Student: The target is a Tanacetum cinerariifolium protein annotated "Integrase, catalytic region, zinc finger, CCHC-type, peptidase aspartic, catalytic", possibly just one domain of it.

Target sequence: MAIMAENFIAAGSKTRPPILEKGMYDSWKTRIVLYIRGKENGEMLKDSIDNGPYQFKQEIIVKYTDGITDICHPQRLKDLAGDDKLRYDSDIKVVNILLHGLLVDIYTLINHYQTAKQIWDRVNELMEGTEMTKKE

Starting minibinder: SSERLRELARRFGMPPFQAERLREELEEAAEELAEEELEEAVEKIASTFFPPAEVLRERGIDTFAEIAEILLEFAREQ

A model of the two together, with the target as the first chain:
Amino acid sequence: MAIMAENFIAAGSKTRPPILEKGMYDSWKTRIVLYIRGKENGEMLKDSIDNGPYQFKQEIIVKYTDGITDICHPQRLKDLAGDDKLRYDSDIKVVNILLHGLLVDIYTLINHYQTAKQIWDRVNELMEGTEMTKKE
Amino acid sequence: SSERLRELARRFGMPPFQAERLREELEEAAEELAEEELEEAVEKIASTFFPPAEVLRERGIDTFAEIAEILLEFAREQ
């Protein structure tokens, strides 16, 4: 059902007031979550929102060029493979999805946060507590 | 080029830390991959950092191919 709510409203270049209504926020929130869950690796994407980005391992063990000697060093971007790379990429993708789904005035309030979880938590905070959506 | 990459990031309102991550991914790809593998890697990077082509067209923004070309030029310069 909510896959059909993945319409072009999120691409809207609307003026501020209508989208700051609490009722519209709840609908938007549901649509974004369902959109994310429906994408490839959707549960991993949702995990970025719930639990934050992939944390690089402080140590990994790899074989030296002799194929025998263990070398230990912090995990680097070039060491990411398989699920580690997918998990790392998931936060980037979700940040993009969230920022794409916001109107300009909300975007400017949150565009300095660095992770999907930070953005998500801040948007929830703003929309649940804002007087603009409920004041009248 | 670096200038085209910065302009692209600015046009999409990409936060500075995401633009930095994009640059790092492109630099790593250029450093680690042979030329024949680079184009595909750059396309994957583009799909990670930018919206799908359908969304881009709705906003009157450069096509995905143009985005990928800009990213590829940058990577080849590294």

Tutor: All structures and binding outcomes here come from computer predictions, not measurements.

Student: What do the binder mutations T48→E and R59→Y do? T48 rests against the target's D89, I92 and K93, while R59 grazes its H100.

Tutor: Predicted affinity is far lower, with no reliable placement of the binder. Glutamate might repel the target's D89, but either mutation could be responsible.

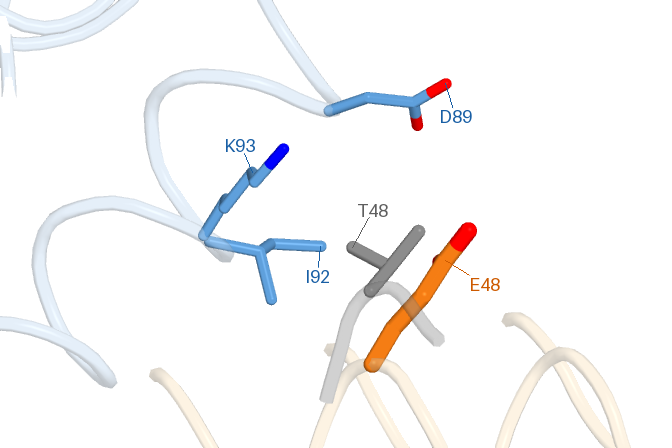
T48→E beside the target's D89, I92 and K93, with the old side chain gray, the new one orange and target residues blue. Here and below, any dashes link polar atoms that lie close in one sampled model; a bond that most other predictions lack is treated as absent in the text.

Student: E32, in the binder's second helix, forms a salt bridge with the target's K78. What about E32→L?

Tutor: The modelled interface deteriorates sharply, and the pose is uncertain. Leucine cannot pair with lysine's charge, which may matter here.

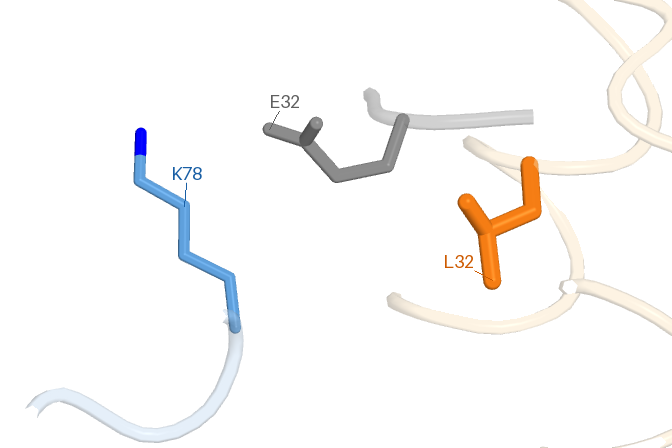
E32→L overlaid on the baseline pose, near the target's K78.

Student: And R59→Q, at that light contact between the binder's fourth helix and the target's H100?

Tutor: It is a poorer predicted binder, without a dependable pose. So faint a contact doesn't explain the loss.

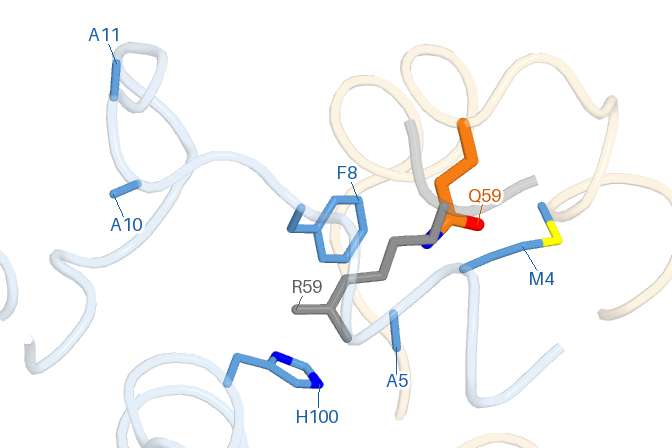
R59→Q with the target's H100 and nearby residues, including A10 and A11.

Student: The binder's R21 forms a salt bridge with the target's D91, touches I92 and hydrogen-bonds to Q114's backbone. How does R21→L fare?

Tutor: It is predicted to bind much worse, and its position is unresolved. Leucine can make neither polar interaction, a possible cause.

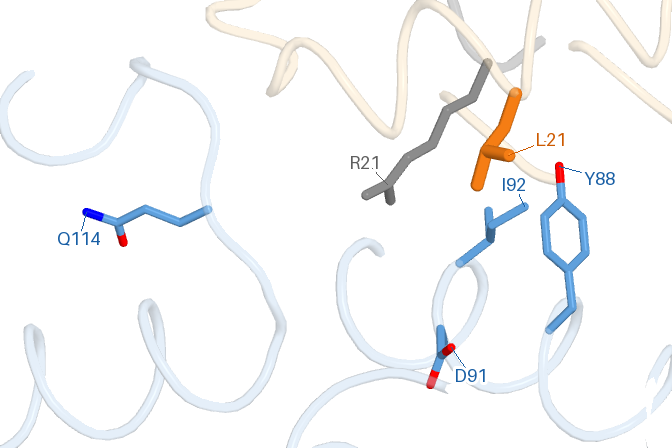
R21→L among the target's Y88, D91, I92 and Q114.

Student: What if R59→A trims the side chain that brushes the target's H100?

Tutor: That is predicted to impair binding severely, leaving no trustworthy pose. Arginine's charge or length may matter in ways the contacts don't reveal.

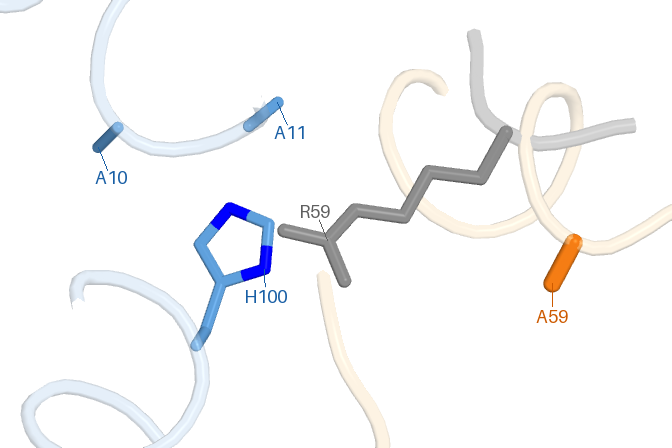
R59→A overlaid on the baseline pose, near the target's A10, A11 and H100.

Student: Next come P15→F and E25→R. The binder's loop residue P15 lies against the target's L99; E25 touches L77 and pairs with K85, though close to the like-charged D89.

Tutor: Predicted affinity is much lower, with no convincing arrangement. Arginine could repel the target's K85, or phenylalanine could disturb the loop; this design cannot separate them.

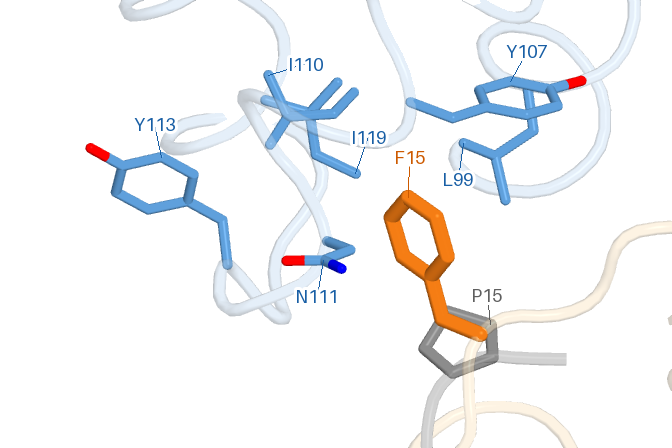
P15→F near the target's L99, Y107 and Y113.

Student: F49, in the binder's third helix, leans on the target's I92. Does F49→M change much?

Tutor: It is a far poorer predicted binder, with an uncertain pose. Methionine is also hydrophobic, so the ring's shape or rigidity probably matters.

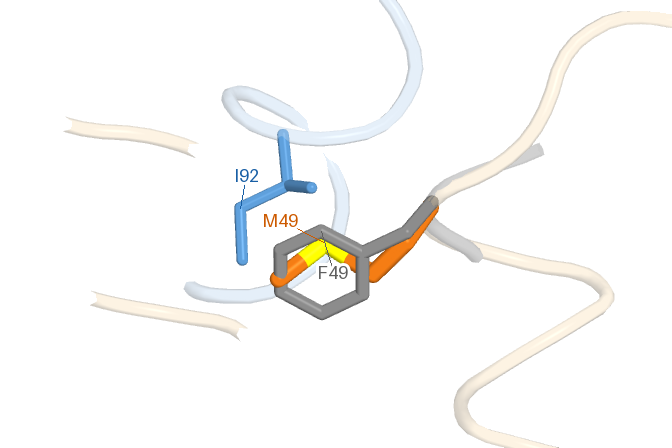
F49→M overlaid on the baseline pose, beside the target's I92.

Student: And V55→M, where the binder's fourth helix meets the target's H100?

Tutor: Predicted affinity is about the same, so the baseline stays. Methionine keeps that contact, suggesting room for a longer nonpolar side chain.

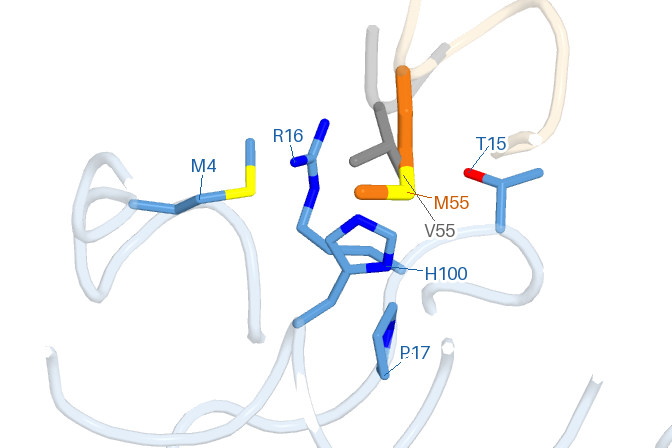
V55→M near the target's R16, P17 and H100.

Student: What does P15→S do to the loop resting on the target's L99?

Tutor: The modelled interface deteriorates greatly, and no pose is dependable. Both replacements tried here give up proline's backbone constraint, which may hold the loop in shape.

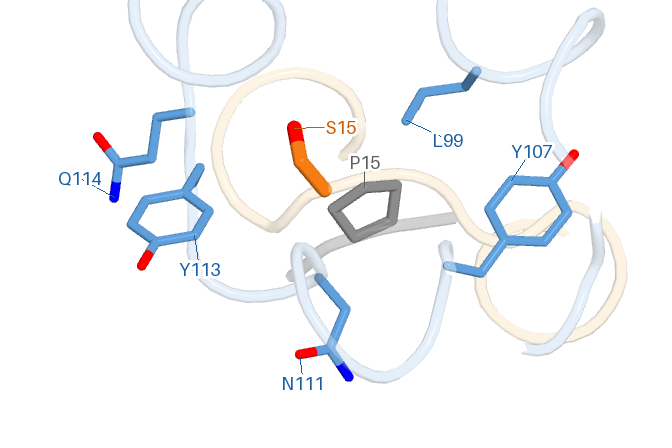
P15→S near the target's L99, Y107 and Y113.

Student: How about F17→A with R59→G? The binder's F17 lies against the target's Y113 and Q114, and R59 skims H100.

Tutor: The design is predicted to bind far worse and cannot be placed reliably. Losing the ring may hurt, but other R59 replacements are already unfavorable alone.

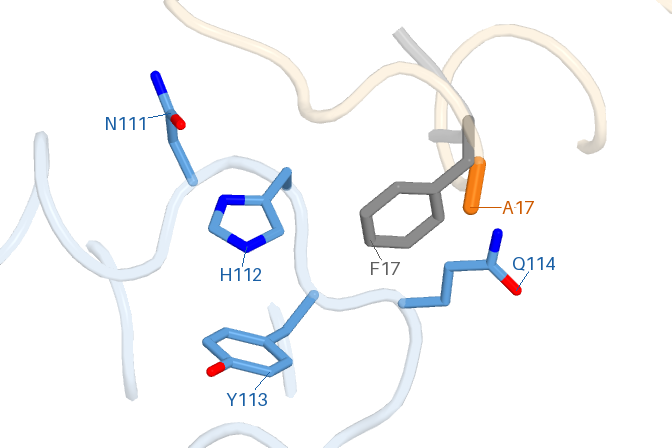
F17→A near the target's Y113 and Q114.

Student: Now T48→S with E58→L. T48 meets the target's D89, I92 and K93; E58, in the binder's fourth helix, has no consistent partner.

Tutor: Predicted affinity is lower, and the pose is doubtful. Serine lacks threonine's methyl group, possibly loosening the fit, though leucine may contribute too.

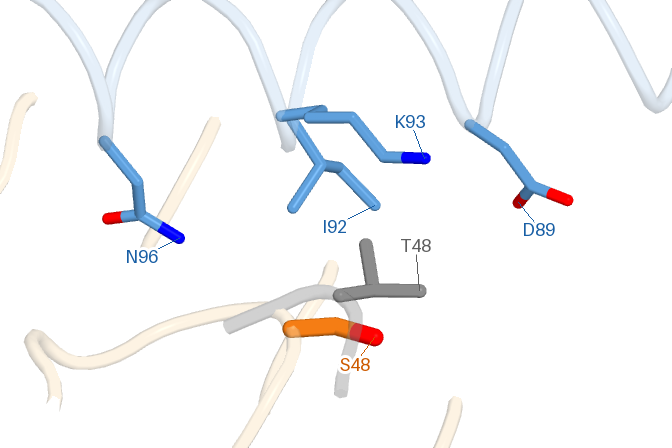
T48→S beside the target's D89, I92, K93 and N96.

Student: The binder's loop residue G13 makes a backbone hydrogen bond to the target's Y107. What happens with G13→R?

Tutor: The modelled interface improves, making this the new baseline. Arginine keeps the bond and lies against Y107, while the binder's E58 gains contact with the target's R16. Covering the aromatic ring with a long side chain plausibly helps.

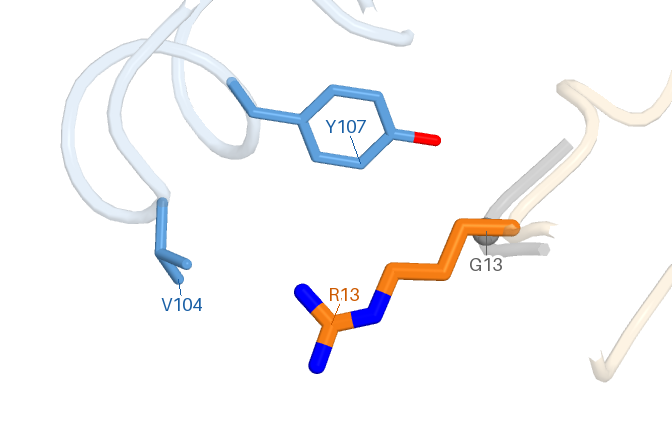
G13→R beside the target's V104 and Y107.

Student: From there, what about R13→Y and E58→W? R13 contacts the target's Y107, and E58 forms a salt bridge with its R16.

Tutor: The pair is predicted to impair binding. Tyrosine preserves both interactions with Y107, whereas tryptophan has no steady partner. The lost salt bridge is the likelier cause, though neither mutation is isolated.

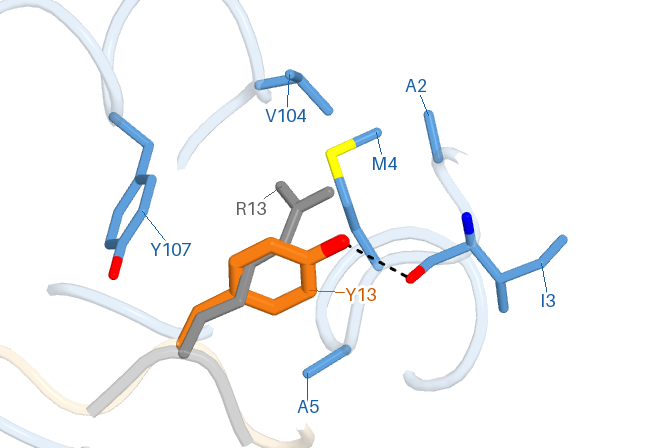
R13→Y near the target's V104 and Y107.

Student: P52, in the loop before the binder's fourth helix, just reaches the target's T15 and Y35. What does P52→L give?

Tutor: A much poorer predicted binder, with no reliable pose. Those slight contacts explain little; perhaps the loop needs proline's stiffness.

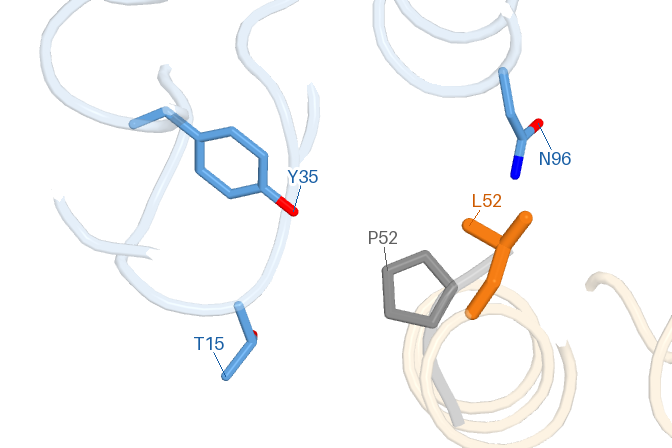
P52→L overlaid on the baseline pose, near the target's T15, Y35 and N96.

Student: And E28→M with E32→D? The binder's E28 touches the target's L77 and K78, while E32 now only brushes K78.

Tutor: Predicted binding is essentially unchanged, and the baseline stays. Methionine keeps both contacts; aspartate has no steady one. The binder's Q18, R21 and E58 lose interactions with the target's I92, D91 and R16, respectively. Since aspartate at 32 is tolerated here and leucine earlier was not, charge or polarity may matter more than direct contact.

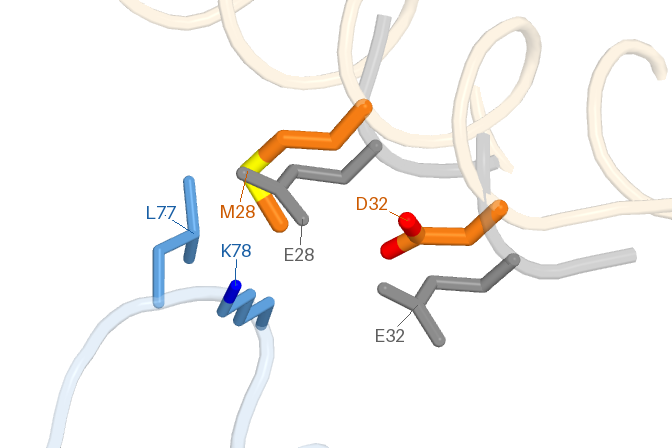
E28→M and E32→D near the target's L77 and K78.

Student: What about P51→V with E58→S? The binder's P51 grazes the target's N96, and E58 pairs with its R16.

Tutor: Predicted affinity is far lower, with the placement unresolved. A looser loop, the missing negative charge, or both could be responsible.

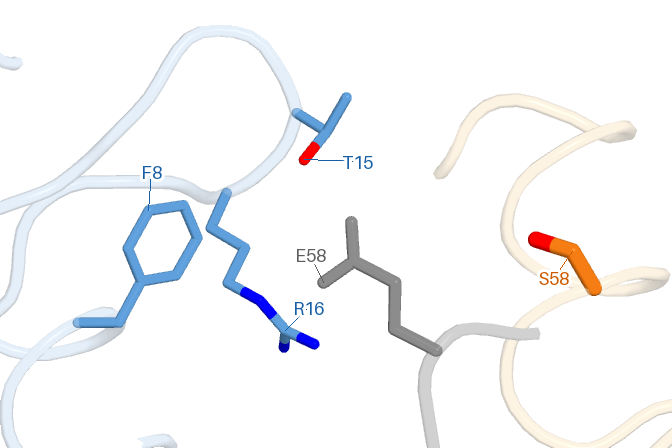
E58→S overlaid on the baseline pose, near the target's F8, T15 and R16.

Student: Suppose P52→L comes with A53→P. P52 lightly touches the target's T15 and Y35; A53, starting the binder's fourth helix, has no regular contact.

Tutor: The modelled interface improves greatly, giving a new baseline. L52 nestles among the target's P17, Y35, I97 and H100. The binder's F12 gains contacts with the target's N96 and H100, including a backbone hydrogen bond to H100. R21 loses its salt bridge, and E58 its close packing against the target's R16.

P53 makes no steady contact, yet it is all that separates this design from P52→L alone. Proline suits a helix's start and may restore the stiffness needed to seat leucine. A53→P by itself is untested.

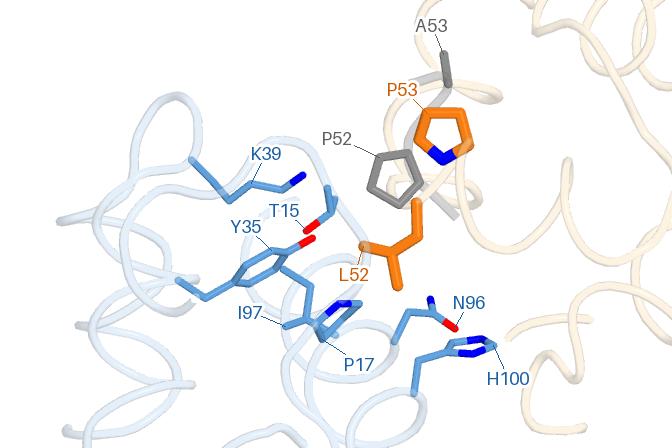
P52→L and A53→P near the target's P17, Y35, I97 and H100.

Student: Which design is best overall?

Tutor: This one, carrying G13→R, P52→L and A53→P. It is predicted to bind far better than the start, with a confidently modelled interface.

Final sequence: SSERLRELARRFRMPPFQAERLREELEEAAEELAEEELEEAVEKIASTFFPLPEVLRERGIDTFAEIAEILLEFAREQ

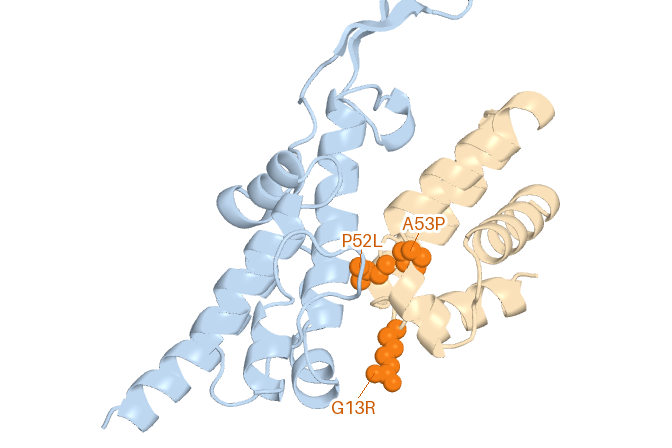
The final complex, with the target pale blue, the binder pale orange and side chains differing from the start as orange spheres.

Student: So what does this target want from a binder?

Tutor: The predictions favor nonpolar contact along its helical face: binder F49 and T48 at the target's I92, P15 at L99, and F12 and V55 at H100. Binder F17 covers the target's Y113. They also favor a long side chain at binder position 13 against the target's Y107, and leucine at 52 beside its Y35 and I97, provided proline follows.

Around these, the binder's acidic E25, E32 and E58 pair with the target's K85, K78 and R16. Binder Q18, T48 and E54 hydrogen-bond to the target's N96, D89 and Y35, respectively. Positions 28 and 55 appear to tolerate methionine.

The predictions argue against removing loop prolines without compensation, swapping F49's ring for methionine, or putting leucine at 21 or 32. They also favor keeping R59, although its contacts don't explain why.